# Computed effects of paired mutations in a two-helix minibinder against a MerR family transcriptional regulator

The target is a MerR family transcriptional regulator from Burkholderiales, and the sequence used may be one domain of it. MerR family proteins are DNA-binding regulators of transcription.

Target sequence: MKIGELAERSGIAASAIRFYERAGLLPKAARGANGYRAYEEAALERLNLIQIGQNLGFTLEAIRTVTTLEGAAYYDGLQQNLETRLGEIDQMMDTLRAQRESLLCTRERLQRMWANNECPHSAGKTPA

The site combines a helical surface with nearby loops. Target residues Ser15, Ala16, Arg18, Phe19, Tyr20, Arg22 and Ala23 form one part, and Gln54, Leu60, Glu61 and Arg64 another; Leu25, Phe58 and Thr59 lie in loops. The site therefore offers a greasy center around Phe19, Ala23, Leu25 and Leu60, positive charge at Arg18, Arg22 and Arg64, and negative charge at Glu61.

The binder is a 63-residue minibinder that meets this site with two helices.

Starting design: SVDEEIRELQEDFEEFMRDAFRELMRASGGAGRAQTFQFMMDGQQLYQPALLRLLRKRREEQQ

Predicted starting complex, target first:
């Protein structure tokens, strides 16, 4: 298929497809008899996988390094990237959990101050 | 040549960025703009290592 059809079917602009090819994210297209780029269905499948990786938060360069691999190395690279990304997500979840706990504690303290003393001024009085 | 490869990479990246900028200006709503901005940033993050690989190749060929 030509680049225009690939762009339509993938939803990725033709300029992005050319740039991805130039940067090594896509394999170089074969040239047809008329000199235009000719793409196979595998190129569409790769673009779809690239979009999935981006939606999971991977950078295009990380995707490029894995997509240049073959066979068992490809599966090993995918596995390692997934494990790395899961670890990053776990750390983010831990951070968010700690922030949530801090907010709950702060809210409870303020509620107790308000219930015990309707004027916050007397609840937190600092020596002058 | 390596110099020609560098020029072609820069030209294709510039076209990518111009198209992405046009999409940014057409985006309606903050989510669409944030997504388009991330798309541009991802492109820059792909471009820089690609350029460095070619610059390294040129340096090695000049030695």
């Amino acid at each position: 298929m030509k680049i225009g059809e690939l762009a339509e079917r993938s939803g990725i602009a033709a300029s992005a497809i050319r740039f991805y090819e130039r940067a090594g994210l896509l394999p170089k297209a074969a040239r047809g008899a008329n000199g235009y780029r000719a793409y196979e269905e595998a190129a569409l499948e790769r673009l779809n996988l690239i979009q999935i990786g981006q939606n999971l938060g991977f950078t295009l360069e990380a995707i490029r390094t894995v997509t240049t691999l073959e066979g068992a190395a490809y599966y090993d690279g995918l596995q390692q990237n997934l494990e790395t990304r899961l670890g990053e997500i776990d750390q983010m979840m831990d951070t968010l959990r700690a922030q949530r706990e801090s907010l709950l504690c702060t809210r409870e303290r303020l509620q107790r101050m308000w219930a015990n003393n309707e004027c916050p001024h007397s609840a937190g009085k600092t020596p002058a | 040549s390596v110099d020609e490869e560098i020029r072609e990479l820069q030209e294709d990246f510039e076209e990518f960025m111009r198209d992405a900028f046009r999409e940014l200006m057409r985006a309606s709503g903050g989510a669409g703009r944030a997504q388009t901005f991330q798309f541009m940033m991802d492109g820059q993050q792909l471009y820089q290592p690609a350029l460095l690989r070619l610059l390294r190749k040129r340096r090695e060929e000049q030695q």

In the starting design, helix 1 of the binder places Glu8 and Asp12 in salt bridges with target Arg22, and Glu15 in one with target Arg18. Binder Leu9, Phe13 and Phe16 pack around target Phe19. On helix 2, binder Leu46 fills the greasy center, Tyr47 also meets target Phe19, and Arg53 pairs with target Glu61. Structures and effects on binding alike are computed by a prediction model; nothing here is measured.

1. The first variant combines M41A and Q45E, both on helix 2 of the binder, and is computed to be favorable. It becomes the best design so far. Position 41 has no steady target contact with either residue. At position 45, Gln makes only slight contact with target Thr59 and Glu61, whereas Glu packs against both and hydrogen-bonds to the backbone of Glu61. The firmer contacts at 45 may contribute, although the two mutations are not separated.

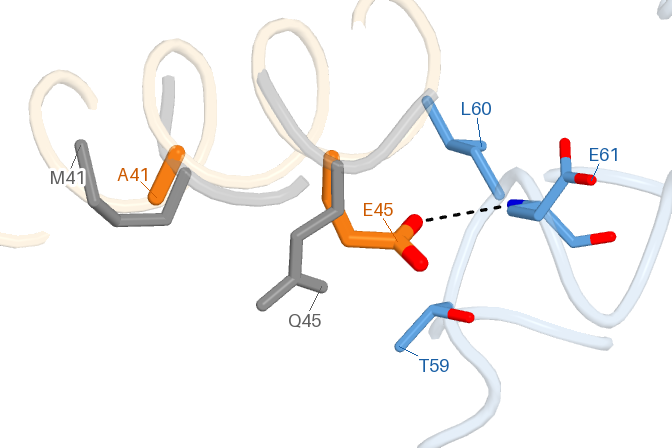
Close-up of Q45E and M41A, with the old side chains in gray, the new ones in orange and target residues Thr59, Leu60 and Glu61 in blue. These views use one predicted model apiece and draw its polar contacts as dashes; the text counts only contacts that most of the models share.

2. E15D on helix 1 and P49F on helix 2 together are predicted to leave binding about the same, so the best design so far stands. Asp15 keeps the salt bridge with target Arg18 but loses the packing on target Ser15, as might be expected of a shorter acid. Phe49 still packs on target Glu61, as Pro49 does. Nearby, binder Asp42 exchanges a hydrogen bond to target Gln54 for packing on Thr59, and binder Glu45 loses its packing on Thr59 and its hydrogen bond to the backbone of Glu61.

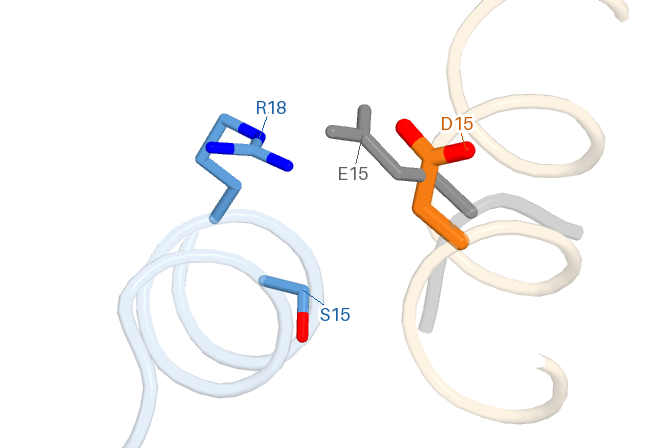
Close-up of E15D with target residues Ser15 and Arg18.

3. With E8A on helix 1 and Y47A on helix 2, the variant is expected to reduce affinity by a large margin, and it is not carried forward. Before the change, binder Glu8 packs on target Arg22 and forms a salt bridge with it, while binder Tyr47 packs on target Phe19. The model does not place the variant reliably, so its new contacts cannot be read. One mutation removes a charge and the other an aromatic ring; which matters more is not resolved.

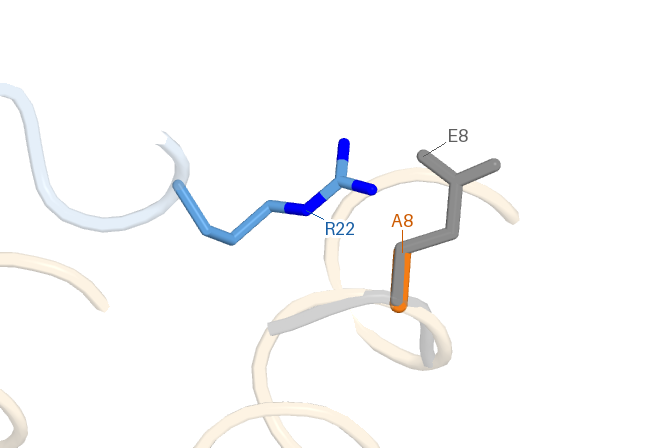
Close-up of E8A with target residue Arg22.

4. The next variant carries E15M on helix 1 and L46I on helix 2, and it is computed to be strongly unfavorable. The best design so far is unchanged. Binder Glu15 had paired with target Arg18, and binder Leu46 had packed on target Phe19, Tyr20, Ala23, Leu25, Leu60 and Arg64. Met15 cannot supply the lost negative charge, which may be part of the cause. The binding pose is too uncertain to show what Ile46 does, and the two effects remain entangled.

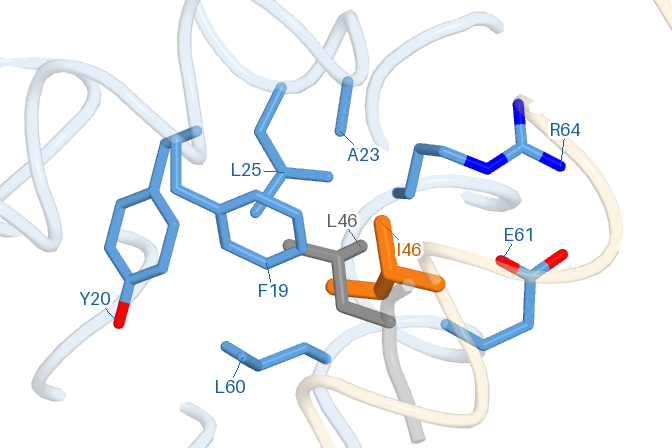
Close-up of L46I with target residues Phe19, Tyr20, Ala23, Leu25, Leu60, Glu61 and Arg64.

5. F39L and P49A, both on helix 2, are together predicted to boost binding, and this variant becomes the best design so far. Phe39 lightly touches target Ala16 and Tyr20; Leu39 makes similarly light contact with Tyr20, Gln54 and Leu60. Ala49 packs on target Glu61 just as Pro49 did. Binder Asp42 now packs on target Thr59 but gives up its hydrogen bond to Gln54, and binder Glu45 loses its packing on Thr59 and its hydrogen bond to the backbone of Glu61. These mixed changes do not clearly explain the gain, nor do they assign it to one mutation.

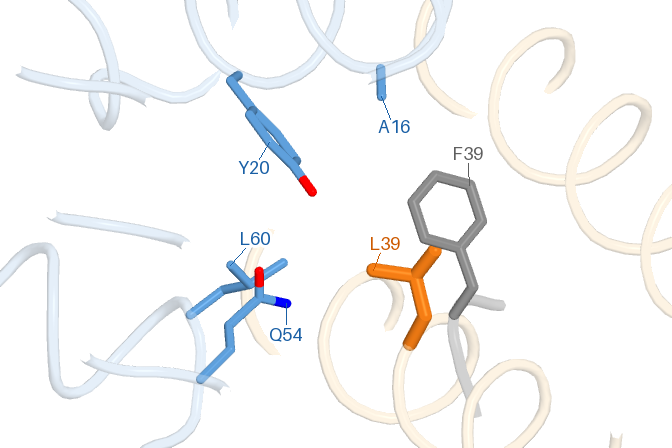
Close-up of F39L with target residues Ala16, Tyr20, Gln54 and Leu60.

6. L9M on helix 1 is tried with L39F, which restores the original aromatic residue on helix 2. This pair is predicted to diminish binding, so the best design so far is kept. Leu9 packs on target Phe19, Arg22 and Ala23; Met9 keeps the last two but loses Phe19. Phe39 makes only light contacts, with target Ala16, Tyr20 and Gln54. Binder Arg53 gains a salt bridge with target Glu61, yet this does not offset the decline. The lost packing on Phe19 may contribute, but the reversal at 39 could too.

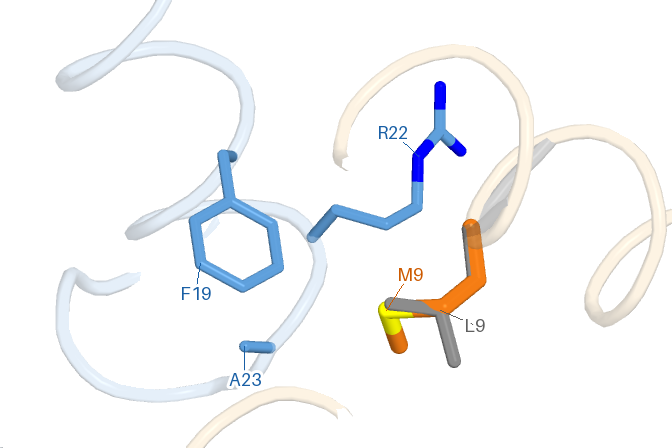
Close-up of L9M with target residues Phe19, Arg22 and Ala23.

7. Affinity is expected to be greatly reduced by E15L on helix 1 combined with L46I on helix 2, and the variant is set aside. Leu15 only grazes target Ser15 and has no charge to pair with target Arg18. Binder Asp12 picks up a salt bridge with that arginine instead. Ile46 keeps the same packing partners as Leu46: target Phe19, Ala23, Leu25, Leu60 and Arg64. Elsewhere, binder Glu45 loses its hydrogen bond to target Thr59, and binder Ala49 its packing on Glu61. Loss of the acid at 15 is a plausible contributor, but the contact list does not clear Ile46.

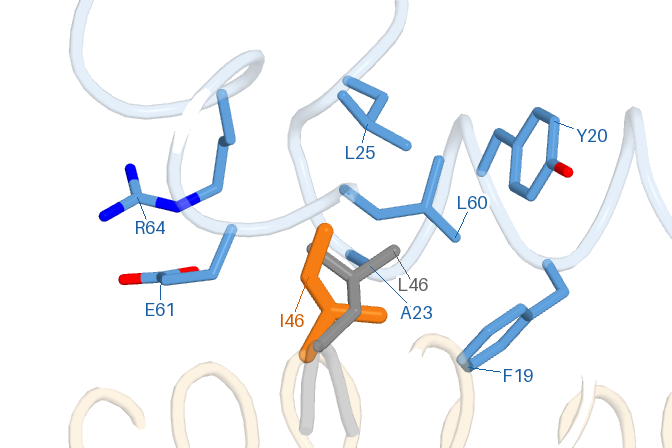
Close-up of L46I with target residues Phe19, Tyr20, Ala23, Leu25, Leu60, Glu61 and Arg64.

8. F13G and D19M, both on helix 1, are jointly computed to be highly unfavorable, and the best design so far remains in place. Binder Phe13 had packed on target Phe19, and binder Asp19 had hydrogen-bonded to target Ser15. Gly13 has no side chain with which to replace the aromatic packing, a likely part of the problem. Because the variant's placement is unreliable, neither its new contacts nor the share due to Met19 can be established.

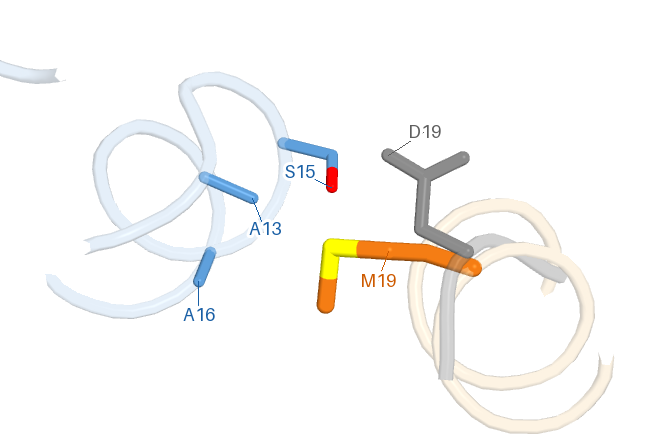
Close-up of D19M, laid onto the earlier design's pose, with target residues Ala13, Ser15 and Ala16.

9. A27S, in the loop between the binder's helices, and L52Q, on helix 2, are predicted to have little combined effect on binding. The best design so far is retained. Neither position has a steady target contact before or after mutation. The added polarity therefore changes nothing visible at the interface, which fits the nearly level outcome.

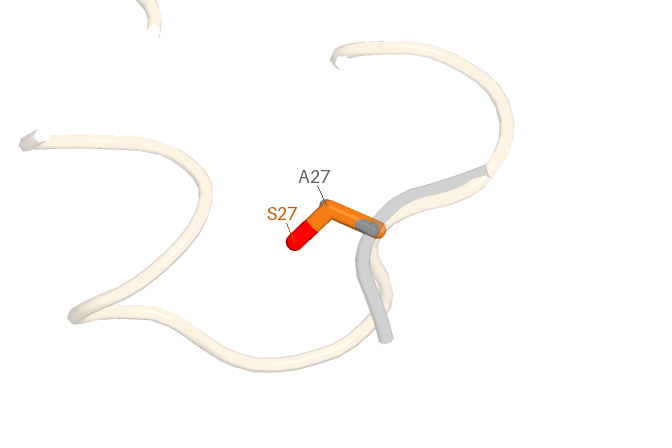
Close-up of A27S, with no target residue near enough to be drawn.

10. For E14Q and F21S, both on helix 1, expected affinity is essentially unchanged, and the variant does not replace the best design so far. One mutation removes a negative charge and the other a large aromatic side chain. Neither residue steadily touches the target in either design, so the interface offers little reason for a shift.

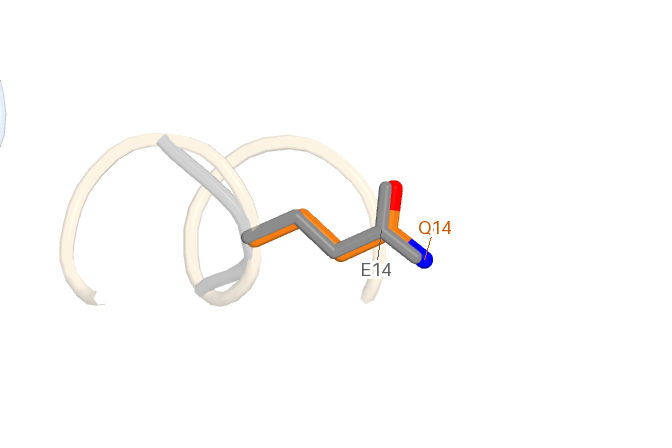
Close-up of E14Q, with no target residue near enough to be drawn.

11. A20L on helix 1 and A31E on helix 2 are computed to be close to neutral as a pair, leaving the best design so far as it was. Leu20 is larger than Ala20, and Glu31 adds charge, but neither side chain gains a steady contact with the target. Extra size or charge here is not predicted to add useful binding.

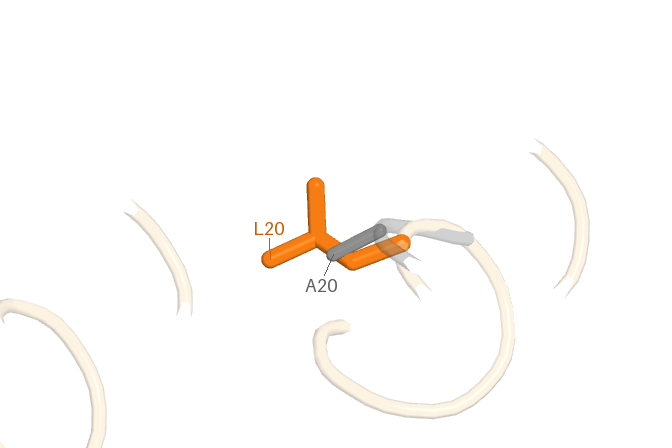
Close-up of A20L, with no target residue near enough to be drawn.

12. Combining D19Y on helix 1 with R53E on helix 2 is predicted to diminish binding severely, and the best design so far is not replaced. Asp19 hydrogen-bonds to target Ser15; Tyr19 instead packs on target Ala13. Arg53 hydrogen-bonds to the backbone of target Ala23 and packs on Arg64 despite their like charges, whereas Glu53 has no steady target contact. Losing polar contacts at both positions may explain the drop, but the two contributions cannot be separated.

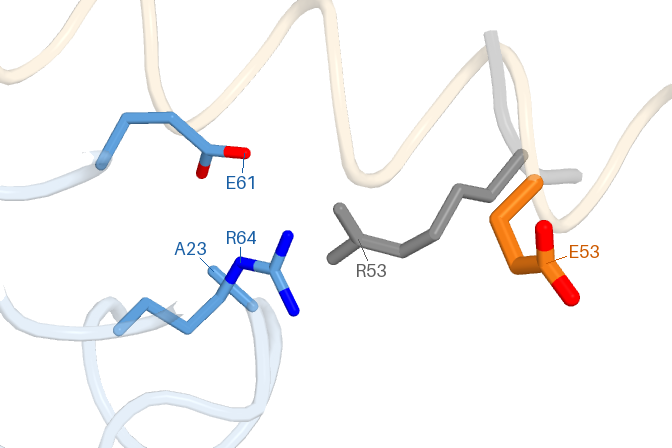
Close-up of R53E with target residues Ala23, Glu61 and Arg64.

13. L46R and R53Q, both on helix 2, give a variant expected to reduce affinity drastically; it is not carried forward. Leu46 packs among target Phe19, Ala23, Leu25, Leu60 and Arg64, while Arg53 contacts the backbone of Ala23 and the side chain of Arg64. Arg46 would bring positive charge to a largely greasy area that also contains Arg64, a likely mismatch. The pose is not dependable enough to show where Arg46 or Gln53 settles.

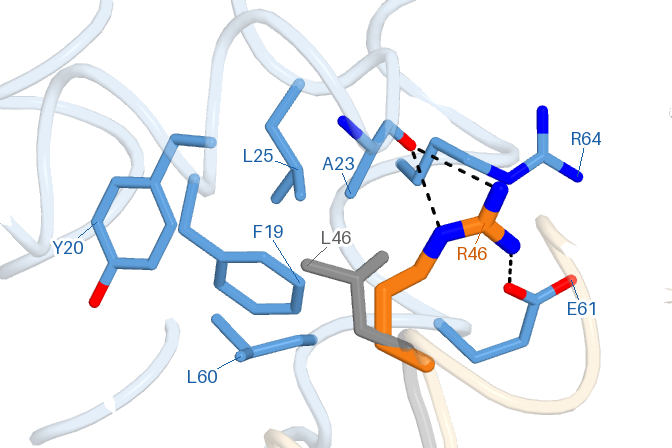
Close-up of L46R with target residues Phe19, Tyr20, Ala23, Leu25, Leu60, Glu61 and Arg64.

14. A27S in the loop, now paired with E60R near the end of helix 2, is computed to be neither clearly favorable nor unfavorable. The best design so far stands. Neither position steadily contacts the target, before or after. Even the reversal of charge at 60 leaves the listed interface untouched, consistent with a site too remote to matter much.

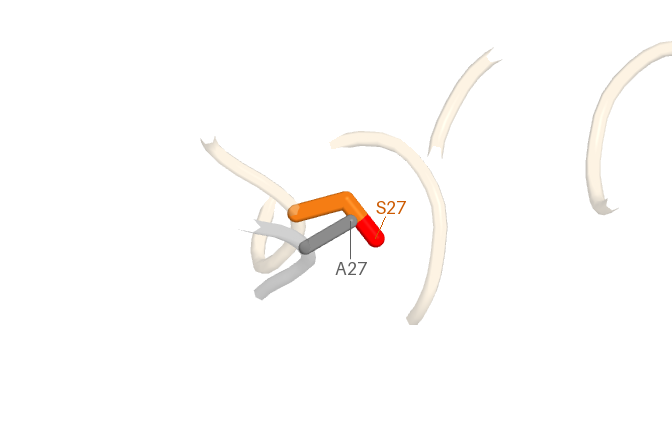
Close-up of A27S, with no target residue near enough to be drawn.

15. When F16A on helix 1 is joined by L46F on helix 2, binding is predicted to fall sharply, and the variant is rejected. Ala16 still packs on target Phe19 but loses target Ala16. Phe46 keeps all the partners of Leu46 and adds Glu61. Binder Asp42 gains a hydrogen bond to the backbone of target Leu60, and Arg53 a salt bridge with Glu61, while binder Glu45 loses its contacts with Thr59 and Glu61. The smaller side chain at 16 may weaken packing, but the contacts do not fully account for so large a fall.

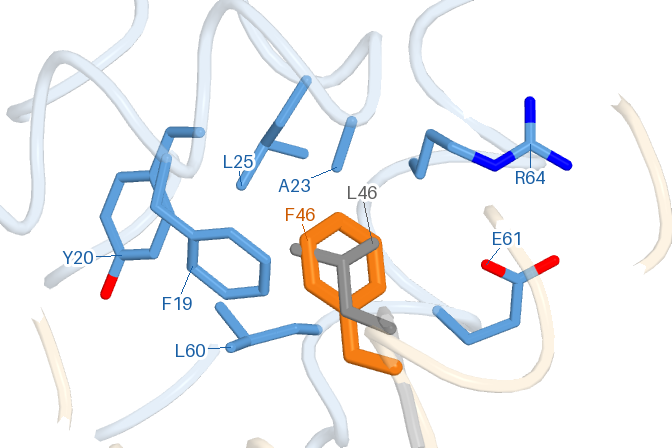
Close-up of L46F with target residues Phe19, Tyr20, Ala23, Leu25, Leu60, Glu61 and Arg64.

16. F21S on helix 1 and E60R on helix 2 are expected to leave affinity much as it was, so the best design so far does not change. Both positions lack steady target contacts with the old and new residues alike. Altering polarity at one and charge at the other has no visible consequence at the interface.

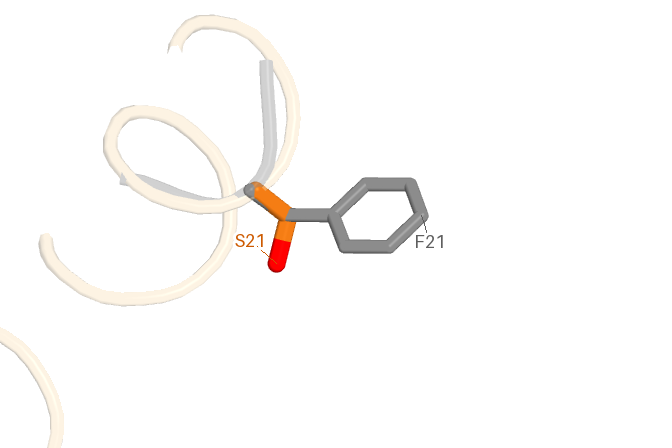
Close-up of F21S, with no target residue near enough to be drawn.

17. L46N and Y47V, neighbors on helix 2, are together computed to be very unfavorable, and the best design so far is maintained. Leu46 packs across the greasy center, and Tyr47 packs on target Phe19. Asn46 is polar and Val47 lacks an aromatic ring, so both are plausible liabilities. With no trustworthy pose for the variant, their separate effects stay unknown.

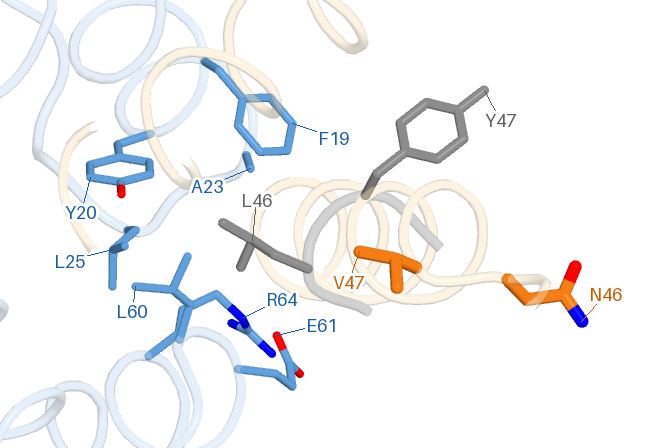
Close-up of L46N and Y47V, laid onto the earlier design's pose, with target residues Phe19, Tyr20, Ala23, Leu25, Leu60, Glu61 and Arg64.

18. L46R and A49G, both on helix 2, are predicted to weaken binding by a wide margin, and the variant is not adopted. Leu46 had packed on target Phe19, Ala23, Leu25, Leu60 and Arg64, and Ala49 on target Glu61. Arg46 again puts a charge where a greasy side chain had been, a probable source of trouble. Gly49 may add to it, but the uncertain pose prevents a division of blame.

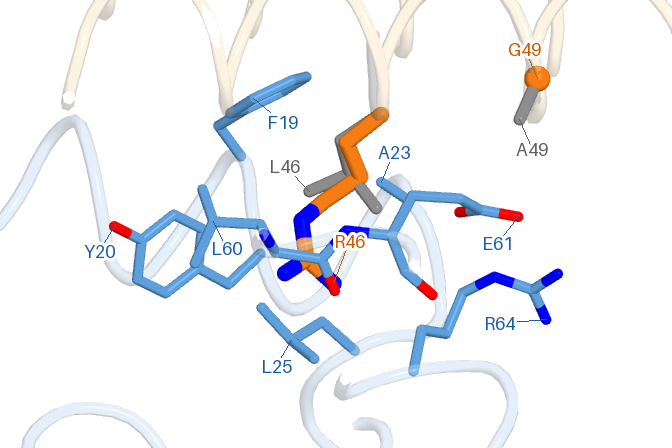
Close-up of L46R and A49G, laid onto the earlier design's pose, with target residues Phe19, Tyr20, Ala23, Leu25, Leu60, Glu61 and Arg64.

The overall best is the variant from paragraph 5, which carries M41A, Q45E, F39L and P49A relative to the start. Its computed improvement over the starting design is large, and its interface is predicted with confidence.

Final design: SVDEEIRELQEDFEEFMRDAFRELMRASGGAGRAQTFQLMADGQELYQAALLRLLRKRREEQQ

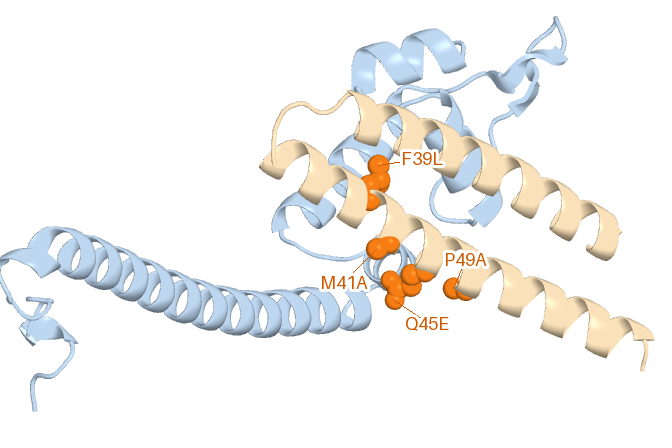
The whole final complex, with the target in pale blue, the binder in pale orange and the side chains that differ from the start as orange spheres.

For this target, the predictions favor a binder with a greasy core flanked by matched charges. Leu46 is the central position: Ile, Phe, Asn and Arg all accompany large predicted losses, though always beside another mutation. Because Ile and Phe can keep its contacts, greasiness alone does not seem sufficient. Around target Phe19, the predictions favor keeping Leu9, Phe13, Phe16 and Tyr47, although no variant tests any of them alone.

Acids suit the arginine-rich side of the site. Glu8 and Asp12 pair with target Arg22, and Glu15 with Arg18. At 15, Asp is tolerated alongside P49F, whereas Met and Leu appear only in strongly unfavorable pairs. Asp19, which contacts target Ser15, and Arg53, which contacts Ala23 and Arg64, are also best kept, with the same caution about paired mutations.

Near target Thr59 and Glu61, Glu45 belongs to the favored design, as do the small Ala49 and the lightly touching Leu39, but their individual contributions are unproven. Positions 14, 20, 21, 27, 31, 52 and 60 make no steady contact, and the changes tried there have little predicted effect. The predictions advise against placing polar or charged residues at 46, removing aromatic rings that face Phe19, or giving up the acids that meet Arg18 and Arg22.